A histidine on a helix of this target, a DUF6894 domain-containing protein from Nitrobacteraceae, sits between charged side chains and a hydrophobic patch. An antibody Fv is modelled against that surface.

Target sequence: MQKFFFDMKDGVPHRDKVGIEFKTQSEAIDYCKEIVRHFRDESLRDDQDLEISVVNALGREVHRQFVHRQNDDGD

Starting Fv: VH: QVQLVQSGAEVKKPGASVKVSCKAFGYDFTDYLIHWVRQAPGQGLEWVGWIFPKFGPKNYAQKFQGRVTMTRDTSISTAYMELSRLRSDDTAVYYCARSPPFMHSLKIWGQGTMVTVSS VL: DIQMTQSPSSVSASVGDRVTIACRASESLLNGLNWYQQRPGKAPQLLIYAASNLESGVPSRFSGSGSGTDFTLTINSLQPEDFATYYCQQGLGRVVTFGGGTKLEIK

In silico complex, binder last:
């Protein structure tokens, strides 16, 4: 089990102090994608700069994703 | 229609275990968290924990760590909460509820399962 | 770890009154605060999510405001069906915490 932290940023970073345990980094990244999918499905015209970062136990960011951005950014 | 349907009332003696089920209808069971929330008679709401059916990650309130186990069976869209070493102050209605991950808004609730722990 | 302080614990009011219920968190929640109504013998129902968003089917007389640590639920013109218990709930990230509840009683 590995612990990952899900930081939120809306112009000012908000650190996850608690974290969630996953079996793999891939599952933690997939969880971030599920977070973003749900935020997009439930909101229209919310903060376009809202972002989630997945951070490992060593403090390294292993994934980041905008929550409400409508434009493509590499899909 | 989206709904959560829970198993029936339970009467248990101190020291026993109880396992409550929560069956989901009308949506993809693996897309949302299932939370368990209890309410003792005349008391407020108390969060027990959540499970994400897709991968199985879970989180328990510290108070229940070591006594609660949350599981799921995705083939029948059912979540379970098992509480062990029961005592009289575990007497409560136990609700399951659905939320999206991370921003835990509990939009869909089961009907509740009364668990009574008495000698 | 997050403490949720909800006030008042009870309030008496009349139909047509404006009622405000407060919720304070020990740490910033950003906008990760939800409000629920619970009638006796029933499961709670979501009223407000993400501090200020009205859940579908909830009357417009309900509103939520605040961010960070201080949040309020306002009912602008009480109706007979509004006499119930109200809970705030922190739900950002890993854990969930409910406030102690506010019982709204008819005067």
């Amino acid at each position: 089990m590995q612990k990952f932290f899900f930081d939120m940023k809306d112009g000012v970073p908000h650190r996850d102090k608690v974290g969630i345990e996953f079996k793999t980094q891939s599952e933690a990244i997939d969880y971030c994608k599920e977070i973003v999918r749900h935020f997009r499905d439930e909101s229209l015209r919310d903060d376009q700069d809202l972002e989630i970062s997945v951070v490992n136990a060593l403090g390294r960011e292993v994934h980041r994703q905008f929550v409400h951005r409508q434009n493509d950014d590499g899909d | 229609q989206v709904q959560l349907v829970q198993s029936g009332a339970e009467v248990k003696k101190p020291g026993a275990s109880v396992k409550v089920s929560c069956k989901a209808f009308g949506y993809d069971f693996t897309d949302y968290l299932i939370h368990w929330v209890r309410q003792a008679p005349g008391q407020g709401l108390e969060w027990v924990g959540w499970i994400f059916p897709k991968f199985g990650p879970k989180n328990y309130a510290q108070k229940f760590q070591g006594r609660v186990t949350m599981t799921r069976d995705t083939s029948i869209s059912t979540a379970y909460m098992e509480l062990s070493r029961l005592r009289s102050d575990d007497t409560a209605v136990y609700y399951c509820a659905r939320s999206p991950p991370f921003m835990h808004s509990l939009k869909i609730w089961g009907q509740g399962t009364m668990v009574t722990v008495s000698s | 770890d997050i403490q949720m302080t909800q006030s008042p614990s009870s309030v008496s009011a009349s139909v047509g009154d404006r009622v405000t219920i407060a919720c304070r968190a020990s740490e910033s929640l950003l906008n990760g605060l939800n409000w629920y109504q619970q009638r006796p013998g029933k499961a709670p129902q979501l009223l407000i999510y993400a501090a200020s968003n009205l859940e579908s089917g909830v009357p417009s007389r309900f509103s939520g405001s605040g961010s960070g640590t201080d949040f309020t639920l306002t009912i602008n013109s009480l109706q007979p069906e509004d006499f119930a218990t109200y809970y705030c709930q922190q739900g950002l990230g890993r854990v969930v915490t409910f406030g102690g509840g506010t019982k709204l009683e008819i005067k």

All structures and outcomes here, whether gains, losses or ties, are computational predictions, not measurements. Numbering runs sequentially along each chain. Binder residues carry VH or VL, and the rest, like that histidine, His38, belong to the target. Each candidate makes one replacement in the template, the best design so far.

Problem: What does lysine in place of VH Pro100, in CDR-H3, do?

Solution: The modelled interaction gets weaker. Lysine keeps proline's contact with His38 and adds a salt bridge to Glu42, but the binder moves on the target. Proline's rigidity may matter more than the new charge pair.

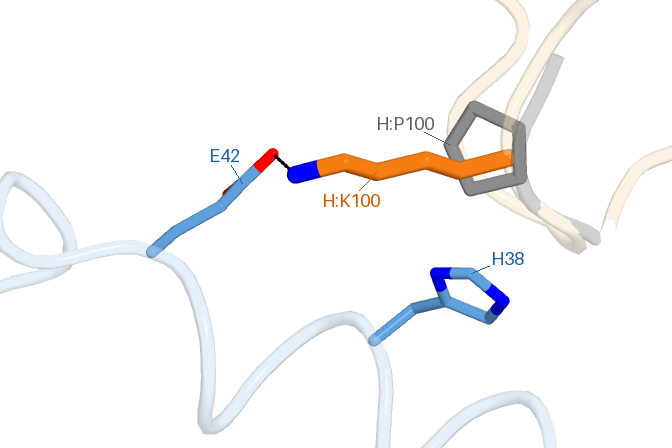
VH position 100 changes from proline (gray) to lysine (orange), with target His38 and Glu42 in blue. Dashes in these pictures mark polar contacts in a single prediction; the description keeps to bonds found in a majority of the models.

Problem: How does valine in place of VH Pro57, in CDR-H2, fare?

Solution: This candidate is less likely to bind, by the model. Proline rests against Phe22, whereas the valine variant cannot be placed reliably. Both are nonpolar, so the ring's hold on the backbone may be the difference.

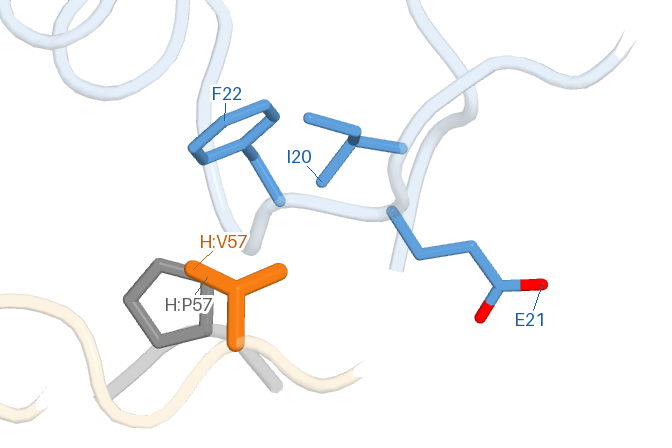
Valine in place of VH Pro57, with target Ile20, Glu21 and Phe22.

Problem: What about leucine in place of VH Trp50, in the same loop?

Solution: The modelled interaction gets much weaker. Tryptophan lies against Ile20, and with leucine no dependable arrangement emerges. A smaller side chain probably cannot fill the same space.

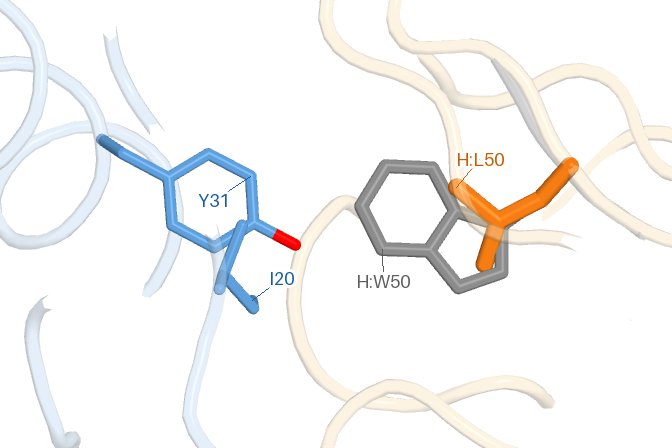
Leucine in place of VH Trp50, overlaid on the template's pose, with target Ile20 and Tyr31.

Problem: What follows from serine in place of VH Phe55, also in CDR-H2?

Solution: Predicted binding is about the same, and the template stays. Phenylalanine touches Glu27 and Asp30, while serine keeps only Glu27. A small hydroxyl group may suit this acidic stretch of helix well enough to offset the loss.

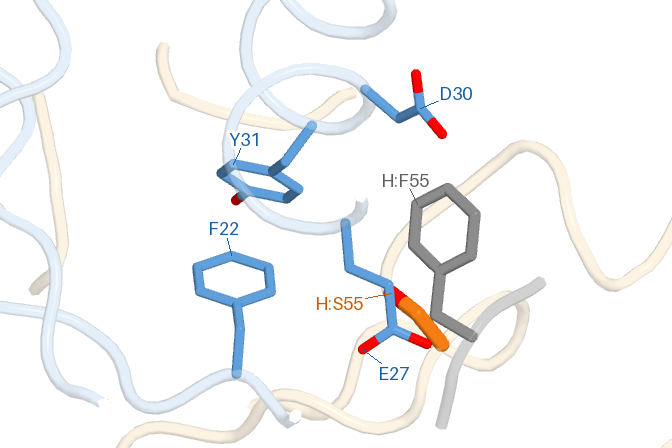
Serine in place of VH Phe55, with target Phe22, Glu27, Asp30 and Tyr31.

Problem: Next door, what does asparagine in place of VH Lys54 do?

Solution: By the model, binding becomes far less likely. Lysine forms a salt bridge with Glu34, which short, neutral asparagine cannot reproduce. That loss plausibly explains why the variant has no settled position.

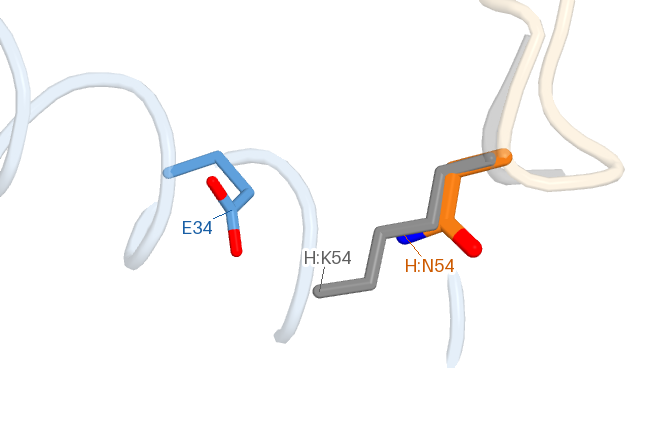
Asparagine in place of VH Lys54, overlaid on the template's pose, with target Glu34.

Problem: How does arginine in place of VH Pro100 compare?

Solution: The modelled interaction is much weaker. Proline's contact with His38 gives way to an uncertain complex. Both long, positive side chains lose here, suggesting that the loop needs something compact and stiff.

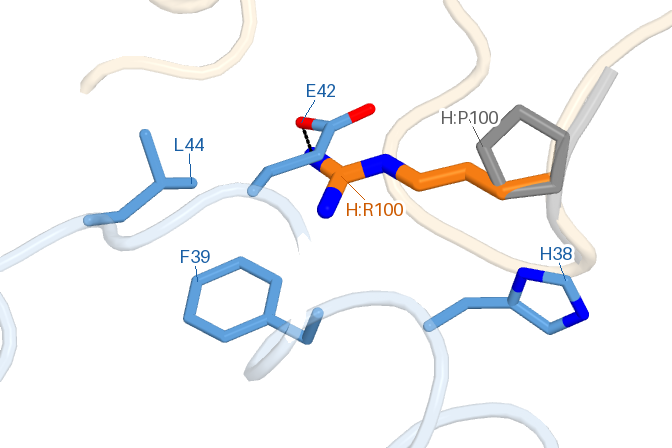
Arginine in place of VH Pro100, with target His38, Phe39, Glu42 and Leu44.

Problem: What happens with serine in place of VH Tyr32, in CDR-H1?

Solution: The model finds this candidate far less likely to bind. Tyrosine leans on His38, and the serine variant has no trustworthy fit. Serine is probably too short to cover the histidine.

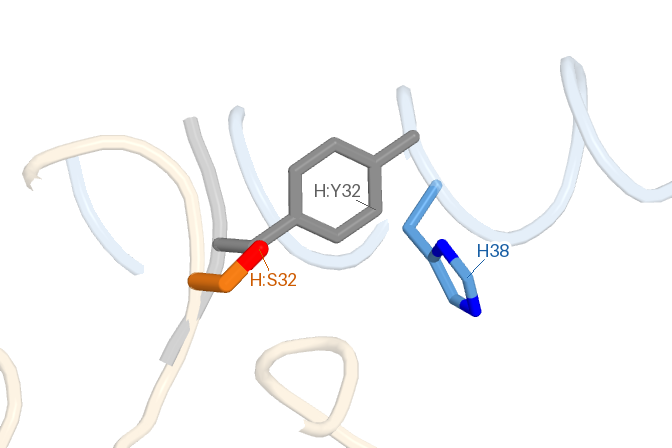
Serine in place of VH Tyr32, with target His38.

Problem: What does phenylalanine in place of VL Leu29, in CDR-L1, do?

Solution: The modelled interaction gets stronger, and this candidate becomes the template. Neither side chain touches the target consistently, but neighboring VL Leu30 gains a contact with Asp10. The larger ring may act indirectly, by adjusting the loop.

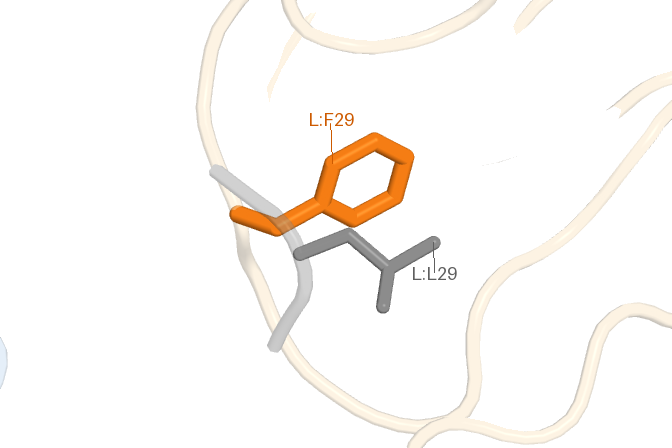
Phenylalanine in place of VL Leu29, with no target residue near enough to draw.

Problem: How does asparagine in place of VH Phe55 fare?

Solution: Predicted binding weakens sharply. In this template the ring meets Glu27, Asp30 and Tyr31, while asparagine leaves the placement unresolved. Lost packing is at most part of the reason, since serine is tolerated in the earlier template.

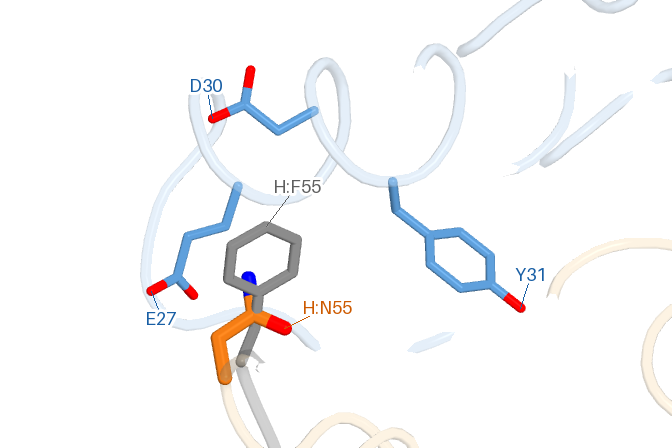
Asparagine in place of VH Phe55, overlaid on the template's pose, with target Glu27, Asp30 and Tyr31.

Problem: What about isoleucine in place of VH Lys58, in CDR-H2?

Solution: The modelled interaction holds roughly level, so lysine stays. Lysine only grazes Ile20, and isoleucine makes no lasting contact. Elsewhere, VH Lys54 comes near the similarly positive Arg37, with no evident net cost.

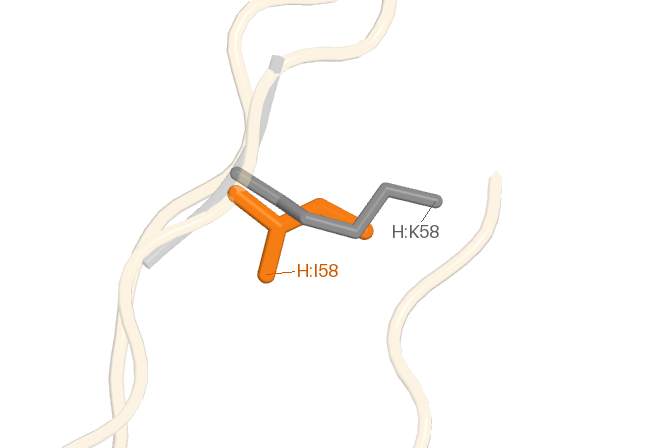
Isoleucine in place of VH Lys58, with no target residue near enough to draw.

Problem: What comes of valine in place of VH Trp50?

Solution: Binding is far less likely, by the model. Without the indole against Ile20, the complex is again poorly defined. Valine and leucine together suggest that hydrophobicity is not enough, and that the broad ring matters.

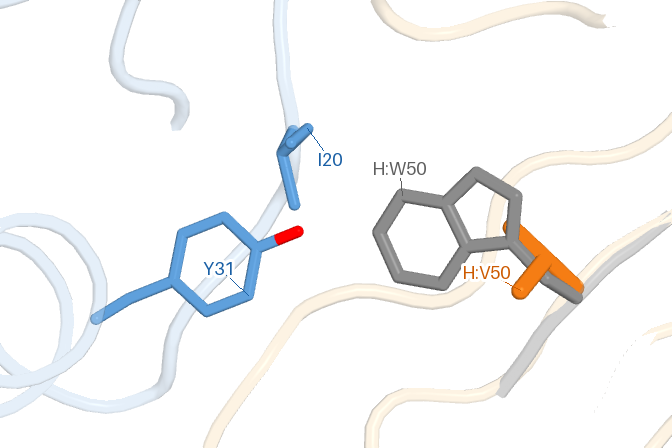
Valine in place of VH Trp50, overlaid on the template's pose, with target Ile20 and Tyr31.

Problem: What does isoleucine in place of VH Phe102, in CDR-H3, do?

Solution: The modelled interaction gets much weaker. Phenylalanine nestles among the target's Met8, Ile35, Phe39 and Ile52, but the isoleucine variant finds no reliable seat. Branching close to the backbone may fit this hydrophobic pocket badly.

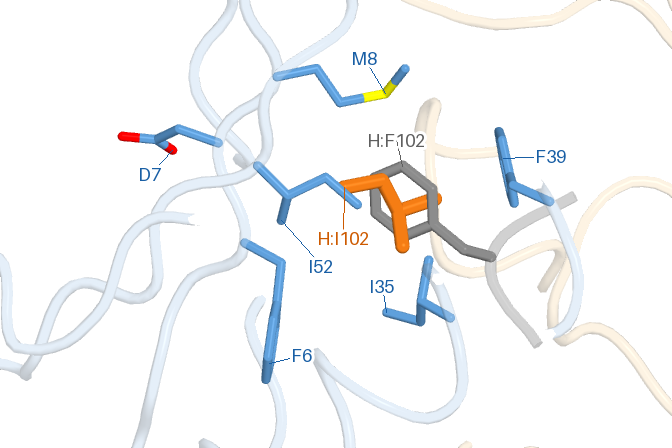
Isoleucine in place of VH Phe102, with target Phe6, Met8, Ile35, Phe39 and Ile52.

Problem: And glycine in place of VH Lys58?

Solution: This candidate is far less likely to bind, by the model, and its placement is unclear. Losing lysine's faint touch on Ile20 hardly explains that, because isoleucine does without it. Glycine may instead loosen the backbone supporting CDR-H2.

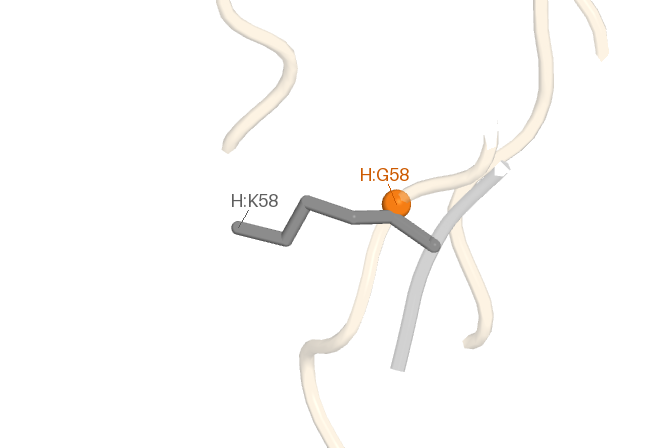
Glycine in place of VH Lys58, with no target residue near enough to draw.

Problem: How does leucine in place of VH Tyr32 compare?

Solution: The modelled interaction weakens. Tyrosine in this template contacts His38 and Glu42 and hydrogen-bonds to the latter, while leucine merely brushes His38. Like serine, it lacks the long, hydroxyl-tipped ring that seems to suit this spot.

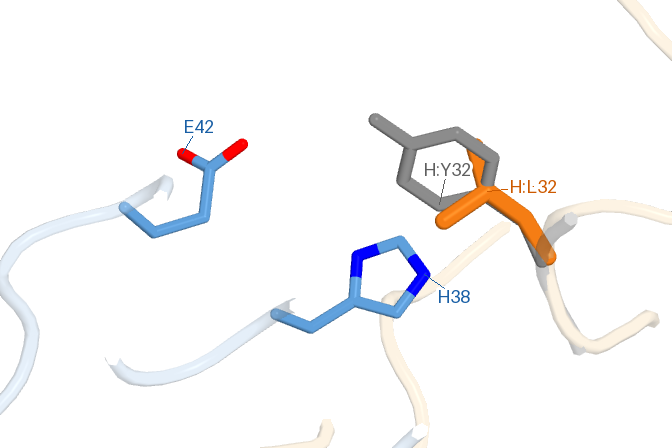
Leucine in place of VH Tyr32, with target His38 and Glu42.

Problem: What happens with arginine in place of VH Met103, in CDR-H3?

Solution: Predicted binding hardly moves, and methionine stays. Arginine preserves the contacts with Phe39 and Leu44 and adds a salt bridge to Glu42. The cost of drawing those charges out of water may cancel the gain.

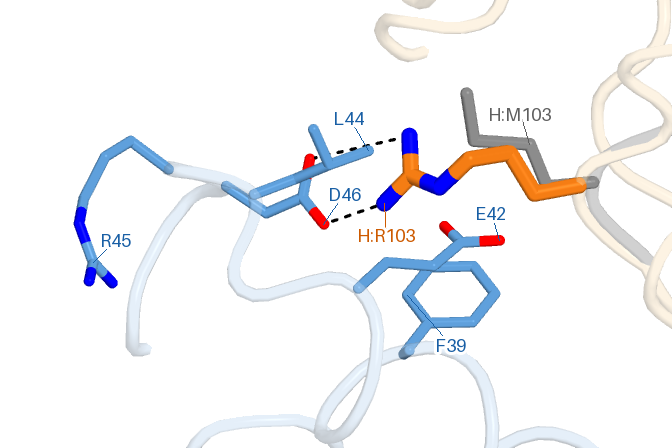
Arginine in place of VH Met103, with target Phe39, Glu42 and Leu44.

Problem: What does methionine in place of VH Phe102 do?

Solution: The modelled interaction gets stronger, and the replacement joins the template. Methionine keeps Met8, Ile35 and Phe39 while giving up the target's Ile52. Its flexible, unbranched chain may follow the pocket better than either a rigid ring or isoleucine.

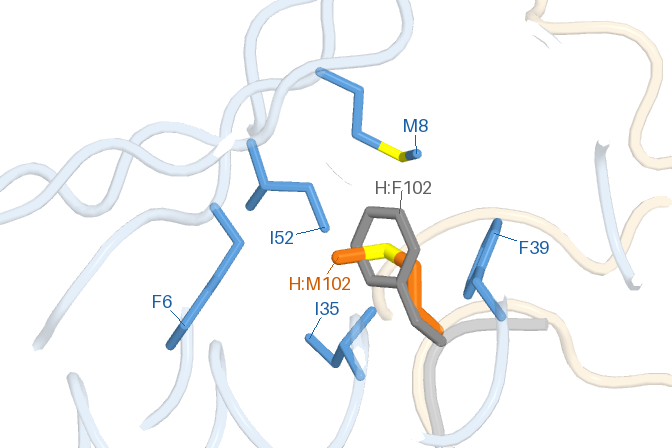
Methionine in place of VH Phe102, with target Phe6, Met8, Ile35, Phe39 and Ile52.

Problem: How does serine in place of VL Arg94, in CDR-L3, fare?

Solution: By the model, this candidate is more likely to bind, and it becomes the template. Arginine rests on Val18, whereas serine touches Val18 and Ile20 and hydrogen-bonds to Asp16. Elsewhere, VH Phe55 reaches Phe22, VH Asn59 hydrogen-bonds to the Gly19 backbone, and VL Glu27 forms a salt bridge with Lys17. Removing bulk probably lets this target loop settle closer.

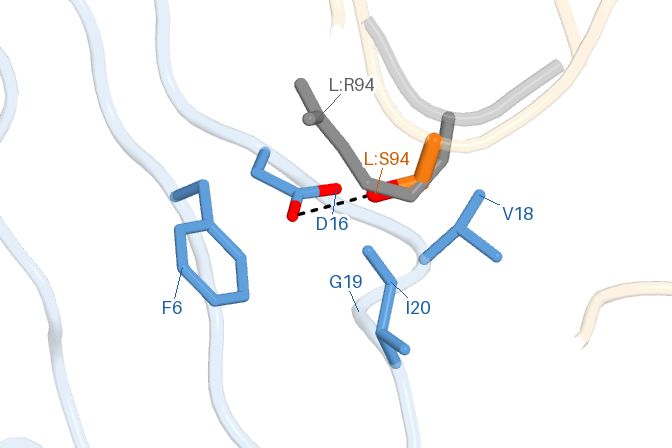
Serine in place of VL Arg94, with target Asp16, Val18, Gly19 and Ile20.

The best design overall combines VL Phe29, VH Met102 and VL Ser94. Its modelled interaction is far stronger than the starting Fv's, and its interface is predicted with confidence.

Final Fv: VH: QVQLVQSGAEVKKPGASVKVSCKAFGYDFTDYLIHWVRQAPGQGLEWVGWIFPKFGPKNYAQKFQGRVTMTRDTSISTAYMELSRLRSDDTAVYYCARSPPMMHSLKIWGQGTMVTVSS VL: DIQMTQSPSSVSASVGDRVTIACRASESFLNGLNWYQQRPGKAPQLLIYAASNLESGVPSRFSGSGSGTDFTLTINSLQPEDFATYYCQQGLGSVVTFGGGTKLEIK

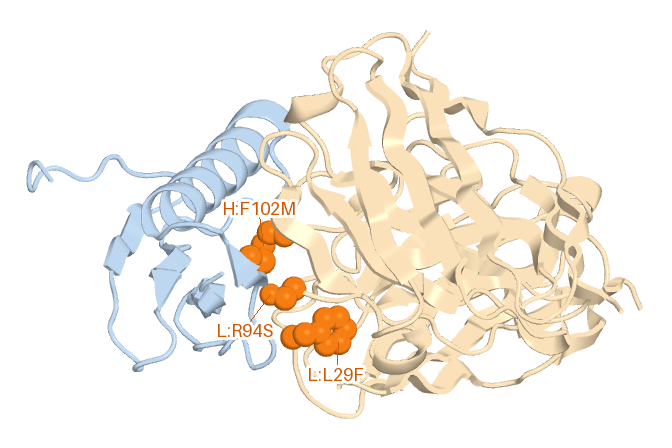
The final complex, with the target pale blue, the binder pale orange and side chains that differ from the start as orange spheres.

The predictions favor a binder with a closely fitted hydrophobic center: flexible VH Met102 among Phe6, Met8, Ile35 and Phe39, and a long side chain at VH position 103 over Phe39 and Leu44. Around His38, they favor the compact rings of VH Pro100 and VH Pro101, with VH Tyr32 reaching on to Glu42. In CDR-H2, the preferred pairings are aromatic VH Trp50 with Ile20, positive VH Lys54 with Glu34, and rigid VH Pro57 with Phe22. VL does best with a small polar residue at 94, facing Asp16, and phenylalanine just behind the interface at 29.

The predictions argue against shrinking VH Trp50 or VH Tyr32, and against isoleucine at VH 102, asparagine at VH 54 or 55, and glycine at VH 58. Reaching for Glu42 with a positive side chain from CDR-H3 brings no predicted benefit, so fit appears to count for more there than an added salt bridge.